# Design review: a nanobody against a putative methyltransferase from Actinomycetes

Target, a putative methyltransferase from Actinomycetes: MGIAGHVGFGILMRRTYRALYRIGFTPWDSDAIPAPVREVAERSTPGIGVDLGCGTGGQALFLASRGWQMTAVDYVEAAIERARERDHANSVRWVTADVTDPAAVDPDGELGHSVTLILDNGCLHGIPAQARRGWASTVERLAAPGCVLLVRAVSPGGPLRVGPAGIDEPELDGLIGSGWRRRSSGAAGWHRFEHA

Starting nanobody, numbered straight along the chain: EVQLVESGGGLVQAGGFLRLSCELRGSTYPFLDMAWFRQAPGKEREFVAGMALTIEYGEFVKGRFTISRDNAKSTVYLQMSSLKPEDTAIYFCARLKGAHVSPDESGYRYWGRGTQVTVSS

Backbone model:
């Protein structure tokens, strides 16, 4: 679960998530491994992967256990602290950063155009629309040819004041651009793309 | 700035041993995916050994060389044994772009300056 880093709205959401992580009330942060994530882990040759909005790291740790060299990013410090505590083998590179800032996500410059799996399980759909270009820049900077991008997002127009704003398929497709080919759409909120 | 620093080259008699070292500096990225290449006088640079998700060796190695790493020291080693005069070359350390060893130079982002290995008969 990721949170937008924009001033004003982003600050309020960040404080809310931080407080909830501190008291351990994080119903959105599940250790259950979604079927699309399990499928990639079981059917793809492991490589370099990135988990954008990793929460306390359950999916990143799962992928690392299946041979992926994972970098996992969340801007909520308390979530990353808990993820590090769970990572007894030091198997994942944990990064506290705003996913809309490409340089912060890859501070050593080691990941440029080398990543073959990008996971965003519920991060993008909570980012304010004006900040989403930064997320797209991050994704494009990281992706190698053939990179799989997995995004889970809810549709717009539902929700509670503390829930994500959502993103629909036309906005998502336009955001990532024509360098990506959609491979599946919308089942249970999951979208799968492959980079040319 | 990412830098690769080789050491351990030198002159050795045929049948001898050398251990080459390559230290990665300027990166905190924990996955130490590296390879060794060599270039003999008048020849193309050729793949020797690589270590990433898997370990691979060039065909000519035939069990004589072993690649290993010490992640705490950010260092990759090439243990060379049963050295032959035809192993004489400049040995280069290279930093992989991805997580899969490549025999092509194009699969590597950074290169060391090389260390000379000379095997006398």
């Amino acid at each position: 679960m990721g949170i937008a880093g924009h001033v004003g709205f982003g600050i309020l959401m960040r404080r809310t998530y931080r407080a909830l992580y501190r008291i351990g009330f994080t119903p959105w942060d599940s250790d259950a491994i979604p079927a699309p994530v399990r499928e990639v882990a079981e059917r793809s040759t492991p490589g370099i992967g990135v988990d954008l909005g990793c929460g306390t790291g359950g999916q990143a740790l799962f992928l690392a256990s299946r041979g992926w060299q994972m970098t996992a990013v969340d801007y909520v410090e308390a979530a990353i602290e808990r993820a590090r505590e769970r990572d007894h083998a030091n198997s994942v590179r944990w990064v506290t950063a705003d996913v809309t800032d490409p340089a912060a996500v890859d501070p050593d410059g080691e990941l440029g155009h080398s990543v073959t799996l990008i996971l965003d399980n519920g991060c993008l759909h909570g980012i304010p629309a004006q900040a989403r270009r930064g997320w797209a820049s991050t994704v494009e900077r990281l992706a190698a040819p053939g990179c799989v991008l997995l995004v889970r997002a809810v549709s717009p127009g539902g929700p509670l004041r503390v829930g994500p704003a959502g993103i629909d398929e036309p906005e998502l497709d336009g955001l990532i651009g024509s360098g990506w080919r959609r491979r599946s759409s919308g089942a249970a909120g999951w979208h799968r793309f492959e980079h040319a | 700035e990412v830098q690769l620093v080789e050491s351990g080259g030198g002159l050795v008699q045929a049948g001898g041993f050398l251990r080459l070292s390559c230290e990665l500096r300027g990166s905190t990225y924990p996955f130490l995916d590296m390879a060794w290449f060599r270039q003999a006088p008048g020849k193309e640079r050729e793949f020797v050994a690589g270590m990433a998700l898997t370990i691979e060796y060039g065909e000519f190695v035939k069990g004589r060389f072993t690649i290993s790493r010490d992640n705490a020291k950010s260092t990759v080693y090439l243990q060379m044994s049963s050295l032959k005069p035809e192993d004489t070359a400049i040995y280069f350390c290279a930093r992989l772009k991805g997580a899969h060893v490549s025999p092509d130079e194009s699969g590597y982002r950074y290169w060391g300056r090389g260390t000379q290995v000379t095997v006398s008969s």

Every structure and every binding effect described here is a computed prediction, not a measurement.

## 1. Y29→H/D33→T

Both substitutions fell in CDR1 of the binder. Y29 packed against the target's R93, E110 and L111, while D33 hydrogen-bonded to the target's Q69.

Engineered into the working design, Y29→H/D33→T was predicted to loosen binding to the target by a wide margin, so the working design stayed as it was. The model found no placement it could trust, so no new contacts can be described. H is smaller than Y and T is shorter than D, so lost reach may have contributed.

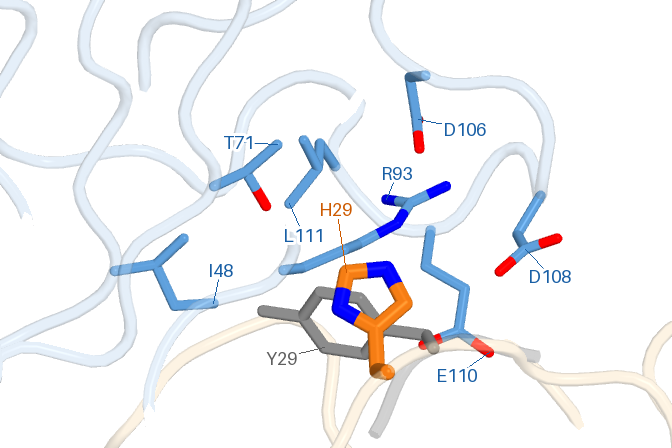
Y29→H with the old side chain in gray, the new one in orange and target residues, including R93, E110 and L111, in blue. Dashes in these pictures mark polar contacts in a single prediction; the description keeps to bonds found in a majority of the models.

## 2. Y29→H/F31→L/R109→E

Y29 returned as H, this time alongside F31, which packed on the target's Q69 from CDR1, and R109 in CDR3. The R109 side chain hydrogen-bonded to the backbone of G112 and to S114 on the target.

Relative to the working design, Y29→H/F31→L/R109→E likely made a much looser binder, by prediction, and was not carried forward. Again the binder could not be placed reliably. One plausible factor is the charge reversal at 109, which put an acid near the target's own E110.

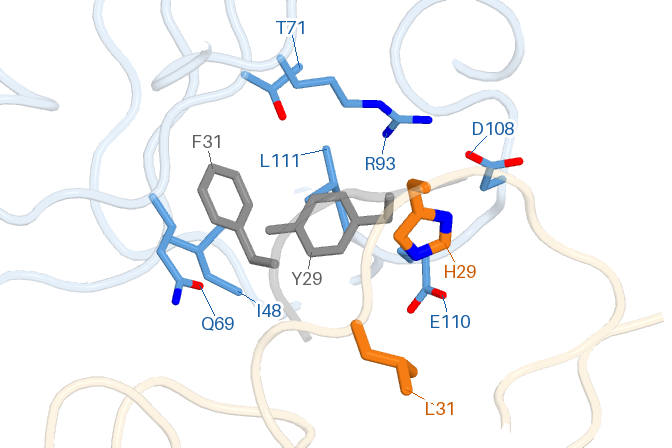
Y29→H and F31→L laid onto the earlier design's pose, with target residues Q69, R93, E110 and L111.

## 3. Y29→R/F31→N/R109→S

The same binder positions were changed to different residues. Y29 still packed on R93, E110 and L111, F31 on Q69, and R109 still bonded to S114 and the backbone of G112.

With Y29→R/F31→N/R109→S introduced, the predicted verdict for binding was impairment, and a large one. The working design was kept. No dependable pose emerged. Both aromatic rings were gone, which probably cost packing surface, though the three effects cannot be separated.

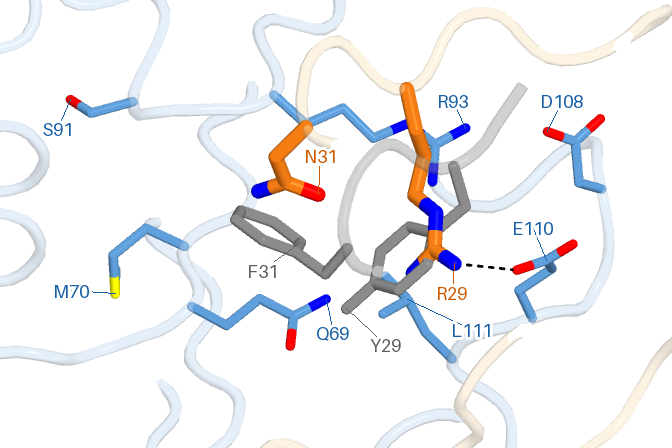
Y29→R and F31→N beside target residues Q69, M70, R93, E110 and L111.

## 4. R95→K/A99→S/Y110→L

All three substitutions lay in CDR3. R95 formed a salt bridge with the target's E110, A99 packed on G47, and Y110 made only marginal contact with G109 and E110.

The predicted effect of R95→K/A99→S/Y110→L was strongly unfavorable for binding, and the working design did not change. The interface could not be modelled with confidence. The old contacts do not readily explain so large a loss: K keeps the positive charge of R, and S is only a little larger than A.

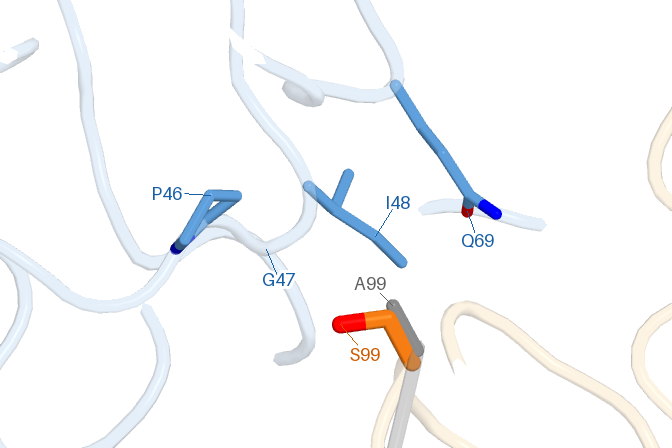
A99→S laid onto the earlier design's pose, near target residues P46, G47, I48 and Q69.

## 5. F31→N/R95→K/A99→Q

This variant joined a CDR1 position, F31 on the target's Q69, to two in CDR3: R95, paired with E110, and A99, against G47.

Engineered into the working design, F31→N/R95→K/A99→Q was predicted to loosen binding severely, and none of it was retained. The pose was too uncertain to read. Q is much bulkier than A, so crowding near G47 is one possible reason, but the other substitutions may matter as much.

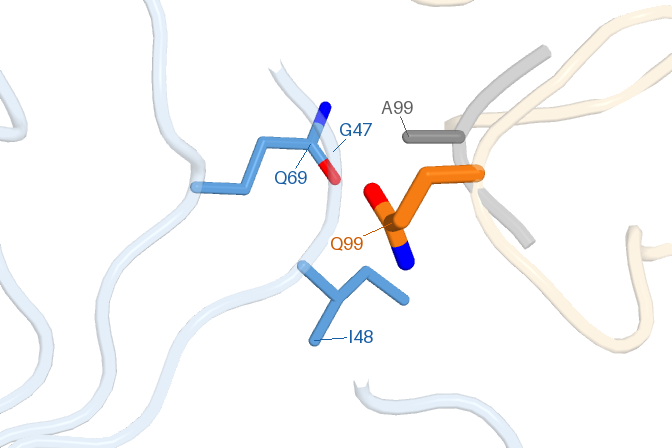
A99→Q laid onto the earlier design's pose, with target residues G47, I48 and Q69.

## 6. P30→E/R109→G

P30 in CDR1 packed on the target's R93. R109 in CDR3 used its side chain to hydrogen-bond to S114 and the backbone of G112.

P30→E/R109→G likely made the binder far looser than the working design, according to the prediction, and was set aside. No credible arrangement was found. G has no side chain with which to replace R109's hydrogen bonds, a likely part of the loss. An acid at 30, close to the basic R93, did not rescue the pair.

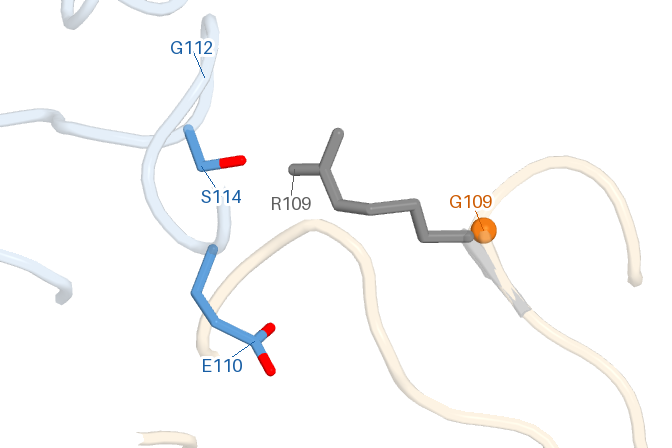
R109→G laid onto the earlier design's pose, with target residues E110, G112 and S114.

## 7. L53→G/R109→S

L53, in CDR2, packed on the target's P46 and Q69. R109 again supplied its bonds to S114 and the backbone of G112.

If L53→G/R109→S was introduced, the predicted verdict was a large impairment, leaving the working design in place. The model could not settle on an interface. Both replacements are much smaller than the originals, so missing side-chain reach is a reasonable inference, without saying which position cost more.

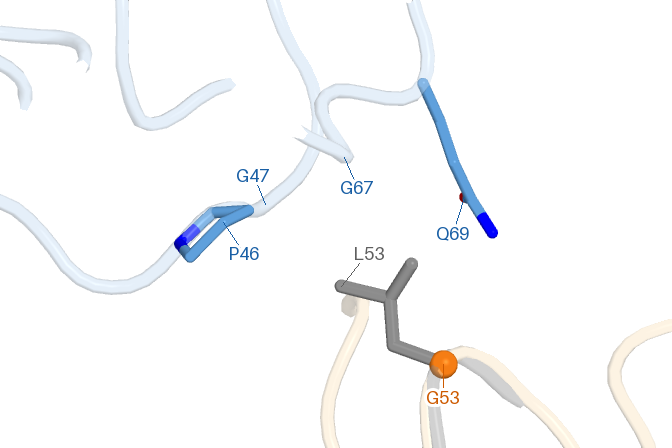
L53→G laid onto the earlier design's pose, with target residues P46, G47, G67 and Q69.

## 8. L53→Y/G98→N/A99→G

L53 packed on P46 and Q69, and A99 on G47. Between them in character was G98, a CDR3 residue that only grazed the target's I48.

For L53→Y/G98→N/A99→G, the predicted effect was heavily unfavorable for binding, and the working design carried on unaltered. Its placement was not reliable. Y is larger and more polar than L, which may suit the spot beside P46 and Q69 poorly, but the grouping prevents a firm assignment.

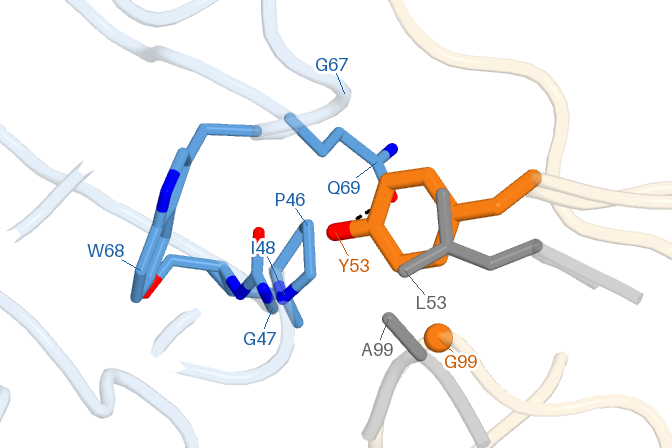
L53→Y and A99→G near target residues P46, G47, G67 and Q69.

## 9. Y29→L/L53→V

Two packing residues were substituted here: Y29, against R93, E110 and L111, and L53, against P46 and Q69.

Engineered into the working design, Y29→L/L53→V was predicted to loosen binding greatly, and it was not adopted. No firm pose resulted. Both positions stayed nonpolar, so greasiness alone was evidently not enough; L lacks the ring of Y, and V is shorter than L.

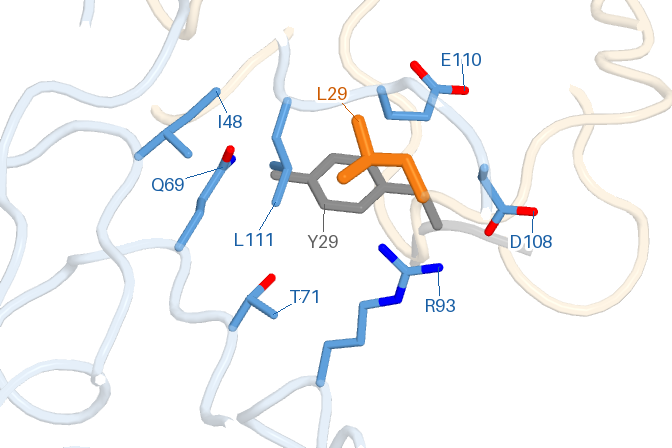
Y29→L laid onto the earlier design's pose, with target residues R93, E110 and L111.

## 10. T28→S/D33→N/H100→R

T28 in CDR1 hydrogen-bonded to the target's D108 through both its backbone and its side chain. D33 bonded to Q69, and the H100 side chain in CDR3 bonded to the backbone of P46.

T28→S/D33→N/H100→R likely made a much tighter binder than the working design, by prediction. All three substitutions were carried forward. S28 kept its bonds to D108 and added one to R93; N33 still bonded to Q69, and R100 to the backbone of P46. L53 also came to pack on G47. The added bond at S28 may have helped, but no single substitution was isolated.

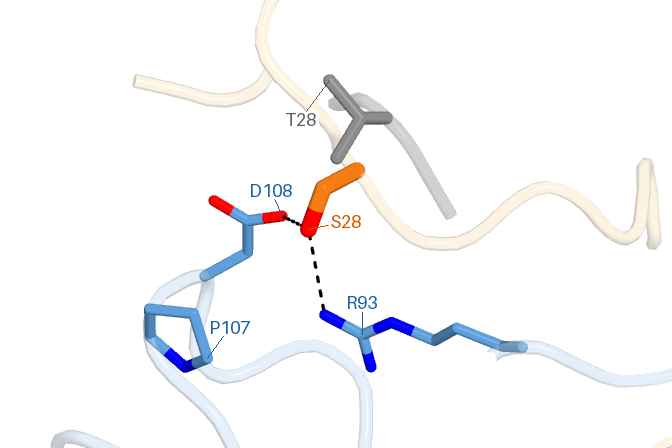
T28→S beside target residues R93, P107 and D108.

## 11. G98→Y/G107→D

Both positions were glycines in CDR3. G98 only skimmed the target's I48, and G107 had no lasting contact with the target.

With G98→Y/G107→D introduced, the predicted verdict was improvement, clear but less dramatic than the step before. Both joined the working design. Y98 packed on S114, while D107 still had no steady contact. R100 now packed on T45. The larger side chain at 98 offers more surface for packing, a likely contribution; what D107 did is not evident from the contacts.

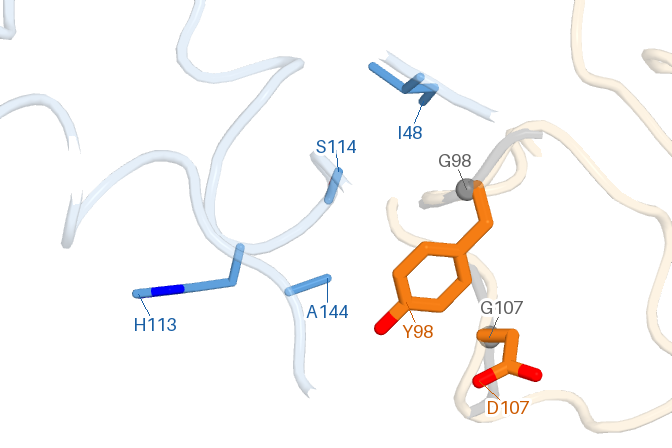
G98→Y and G107→D, with target residues I48, H113, S114 and A144.

## 12. L53→T/A99→W/R100→E

In the updated working design, L53 packed on P46, G47, G67 and Q69, A99 on G47, and R100 on T45.

The predicted effect of L53→T/A99→W/R100→E was very unfavorable for binding, so the working design was left alone. Confidence in the modelled pose was too low to report contacts. T is smaller and more polar than L, while W is far larger than A; either mismatch could have contributed.

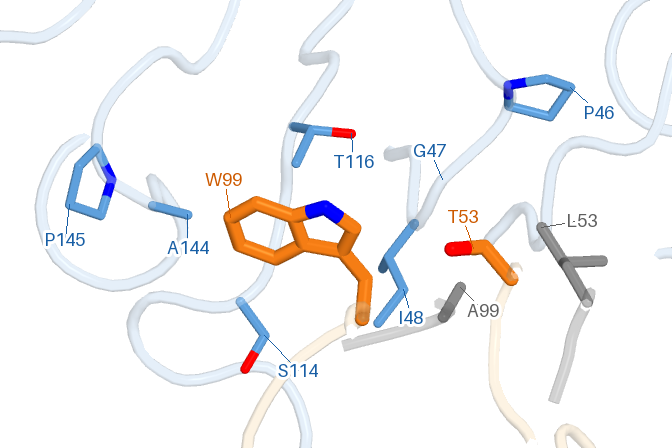
A99→W and L53→T near target residues P46, G47, I48 and S114.

## 13. S27→A/A99→H

S27 in CDR1 hydrogen-bonded to the target's E110, and A99 packed on G47.

Engineered into the working design, S27→A/A99→H was predicted to loosen binding by a large amount, and neither substitution was kept. The binder shifted on the target. A27 had no steady contact, and H99 packed on I48 instead of G47. F31 gained packing on M70, but V2 lost its packing on E110 and S28 lost its bonds to R93. A cannot replace the side-chain hydrogen bond of S, which may explain part of the loss.

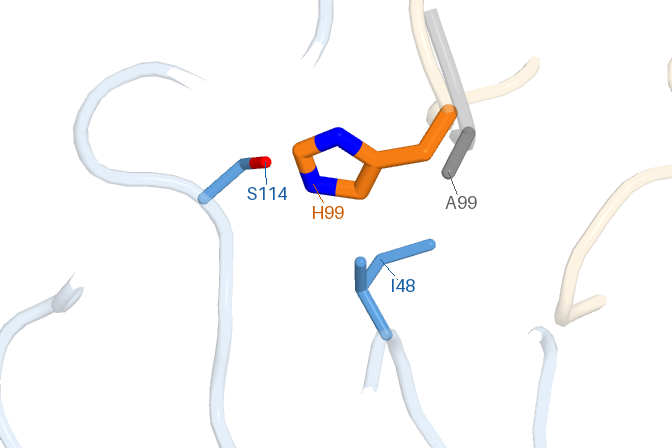
A99→H with the old binder laid onto the new pose, near target residues I48 and S114.

## 14. P30→I/R95→M

P30 packed on the target's R93, and R95 held its salt bridge with E110.

P30→I/R95→M likely made the binder much looser than the working design, as predicted, and was dropped. No pose could be relied on. M is uncharged and cannot form a salt bridge with E110, a probable contributor, though P30→I was not tested separately.

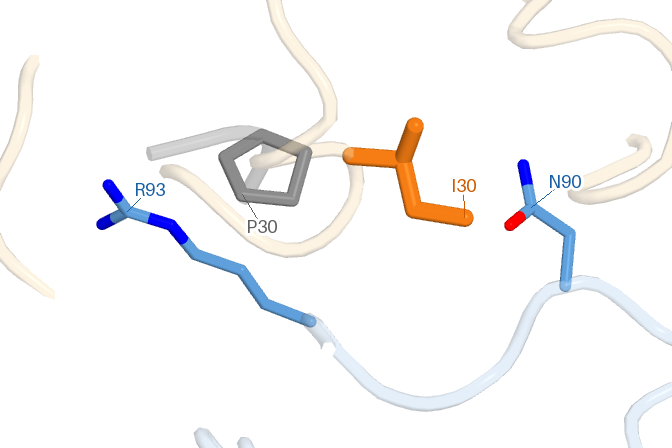
P30→I near target residues N90 and R93.

## 15. P30→Q/L53→M/Y98→R

P30 packed on R93, L53 on P46, G47, G67 and Q69, and Y98 on S114.

If P30→Q/L53→M/Y98→R was introduced, the predicted verdict was a plain impairment, and the working design remained. Q30 still packed on R93 and its side chain bonded to the backbone of N90 and V92. The R109 and Y110 side chains gained bonds to the backbone of E110 and G109, respectively. Against that, M53 no longer packed on G47, R98 only brushed I48, V2 left E110, and S28 lost its backbone bond to R93. The lost packing may have outweighed the new polar contacts.

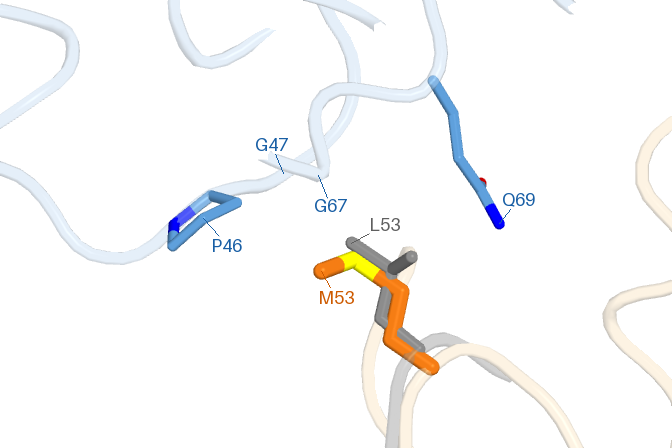
L53→M beside target residues P46, G47, G67 and Q69.

## 16. S28→W/Y29→K/P30→V

This variant changed three neighbors in CDR1. S28 bonded to R93 and D108 through both backbone and side chain, Y29 packed on R93, E110 and L111, and P30 packed on R93.

The predicted effect of S28→W/Y29→K/P30→V was strongly unfavorable for binding, and nothing was carried forward. W28 packed on R93 and E110 and kept a bond to D108, and V30 still packed on R93, but K29 had no steady contact. S27 bonded to D108 instead of E110, and R100 lost its packing on T45. F31 gained packing on M70, and R109 a bond to the backbone of E110. K has no aromatic ring to replace that of Y29, a likely part of the cost.

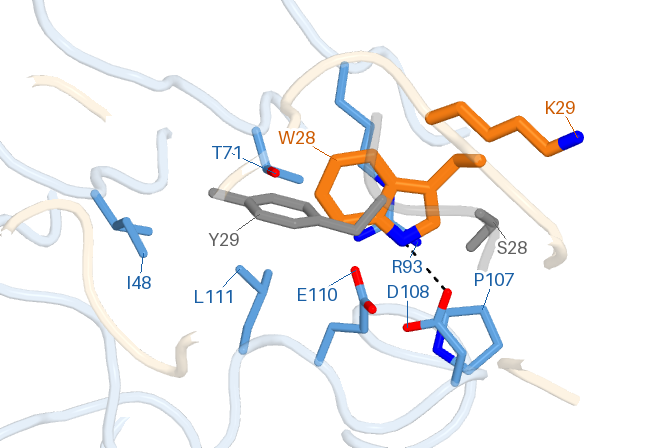
S28→W and Y29→K near target residues R93, D108, E110 and L111.

## The final design

The overall best was the design reached with G98→Y/G107→D. It carries T28→S, D33→N, H100→R, G98→Y and G107→D, was predicted to bind far better than the start, and has a confidently modelled interface.

Final nanobody: EVQLVESGGGLVQAGGFLRLSCELRGSSYPFLNMAWFRQAPGKEREFVAGMALTIEYGEFVKGRFTISRDNAKSTVYLQMSSLKPEDTAIYFCARLKYARVSPDESDYRYWGRGTQVTVSS

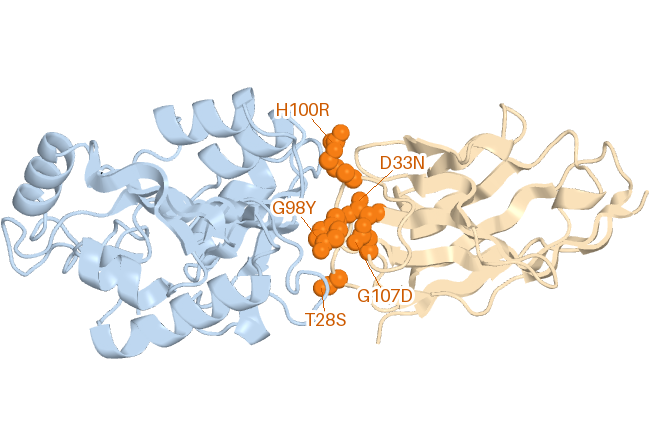
The whole final complex, with the target in pale blue, the binder in pale orange and the side chains that differ from the start as orange spheres.

## What this target wants from a binder

The predictions favor an aromatic and polar CDR1. Y29 should stay: H, L, R and K all appeared in variants predicted to be much worse, though never alone. F31 also looks worth keeping against Q69. S27 and S28 suit the charged patch of E110, D108 and R93, and N33 can hold the bond to Q69. P30 is best left as it is; Q and V both kept contact with R93, yet their variants still lost.

In CDR2, position 53 favors L. G, V, T and Y came with large predicted losses, and M with a smaller one, so a nonpolar side chain of about L's size seems best.

In CDR3, R95 and R109 are the basic anchors, facing E110 and the G112–S114 stretch. Even K at 95 came with a large predicted loss, so positive charge alone may not suffice. A99 should stay beside G47: larger residues fared badly, but so did variants with G and S, so size is not the whole explanation. Y98 and R100 belong to the favored combination, packing on S114 and T45, while the value of D107 remains unclear.

Avoid acids at 109, loss of the ring at 29, and trading L53's packing for extra hydrogen bonds. Because substitutions always came in groups, these preferences are provisional, and testing them one at a time would be the most informative next step.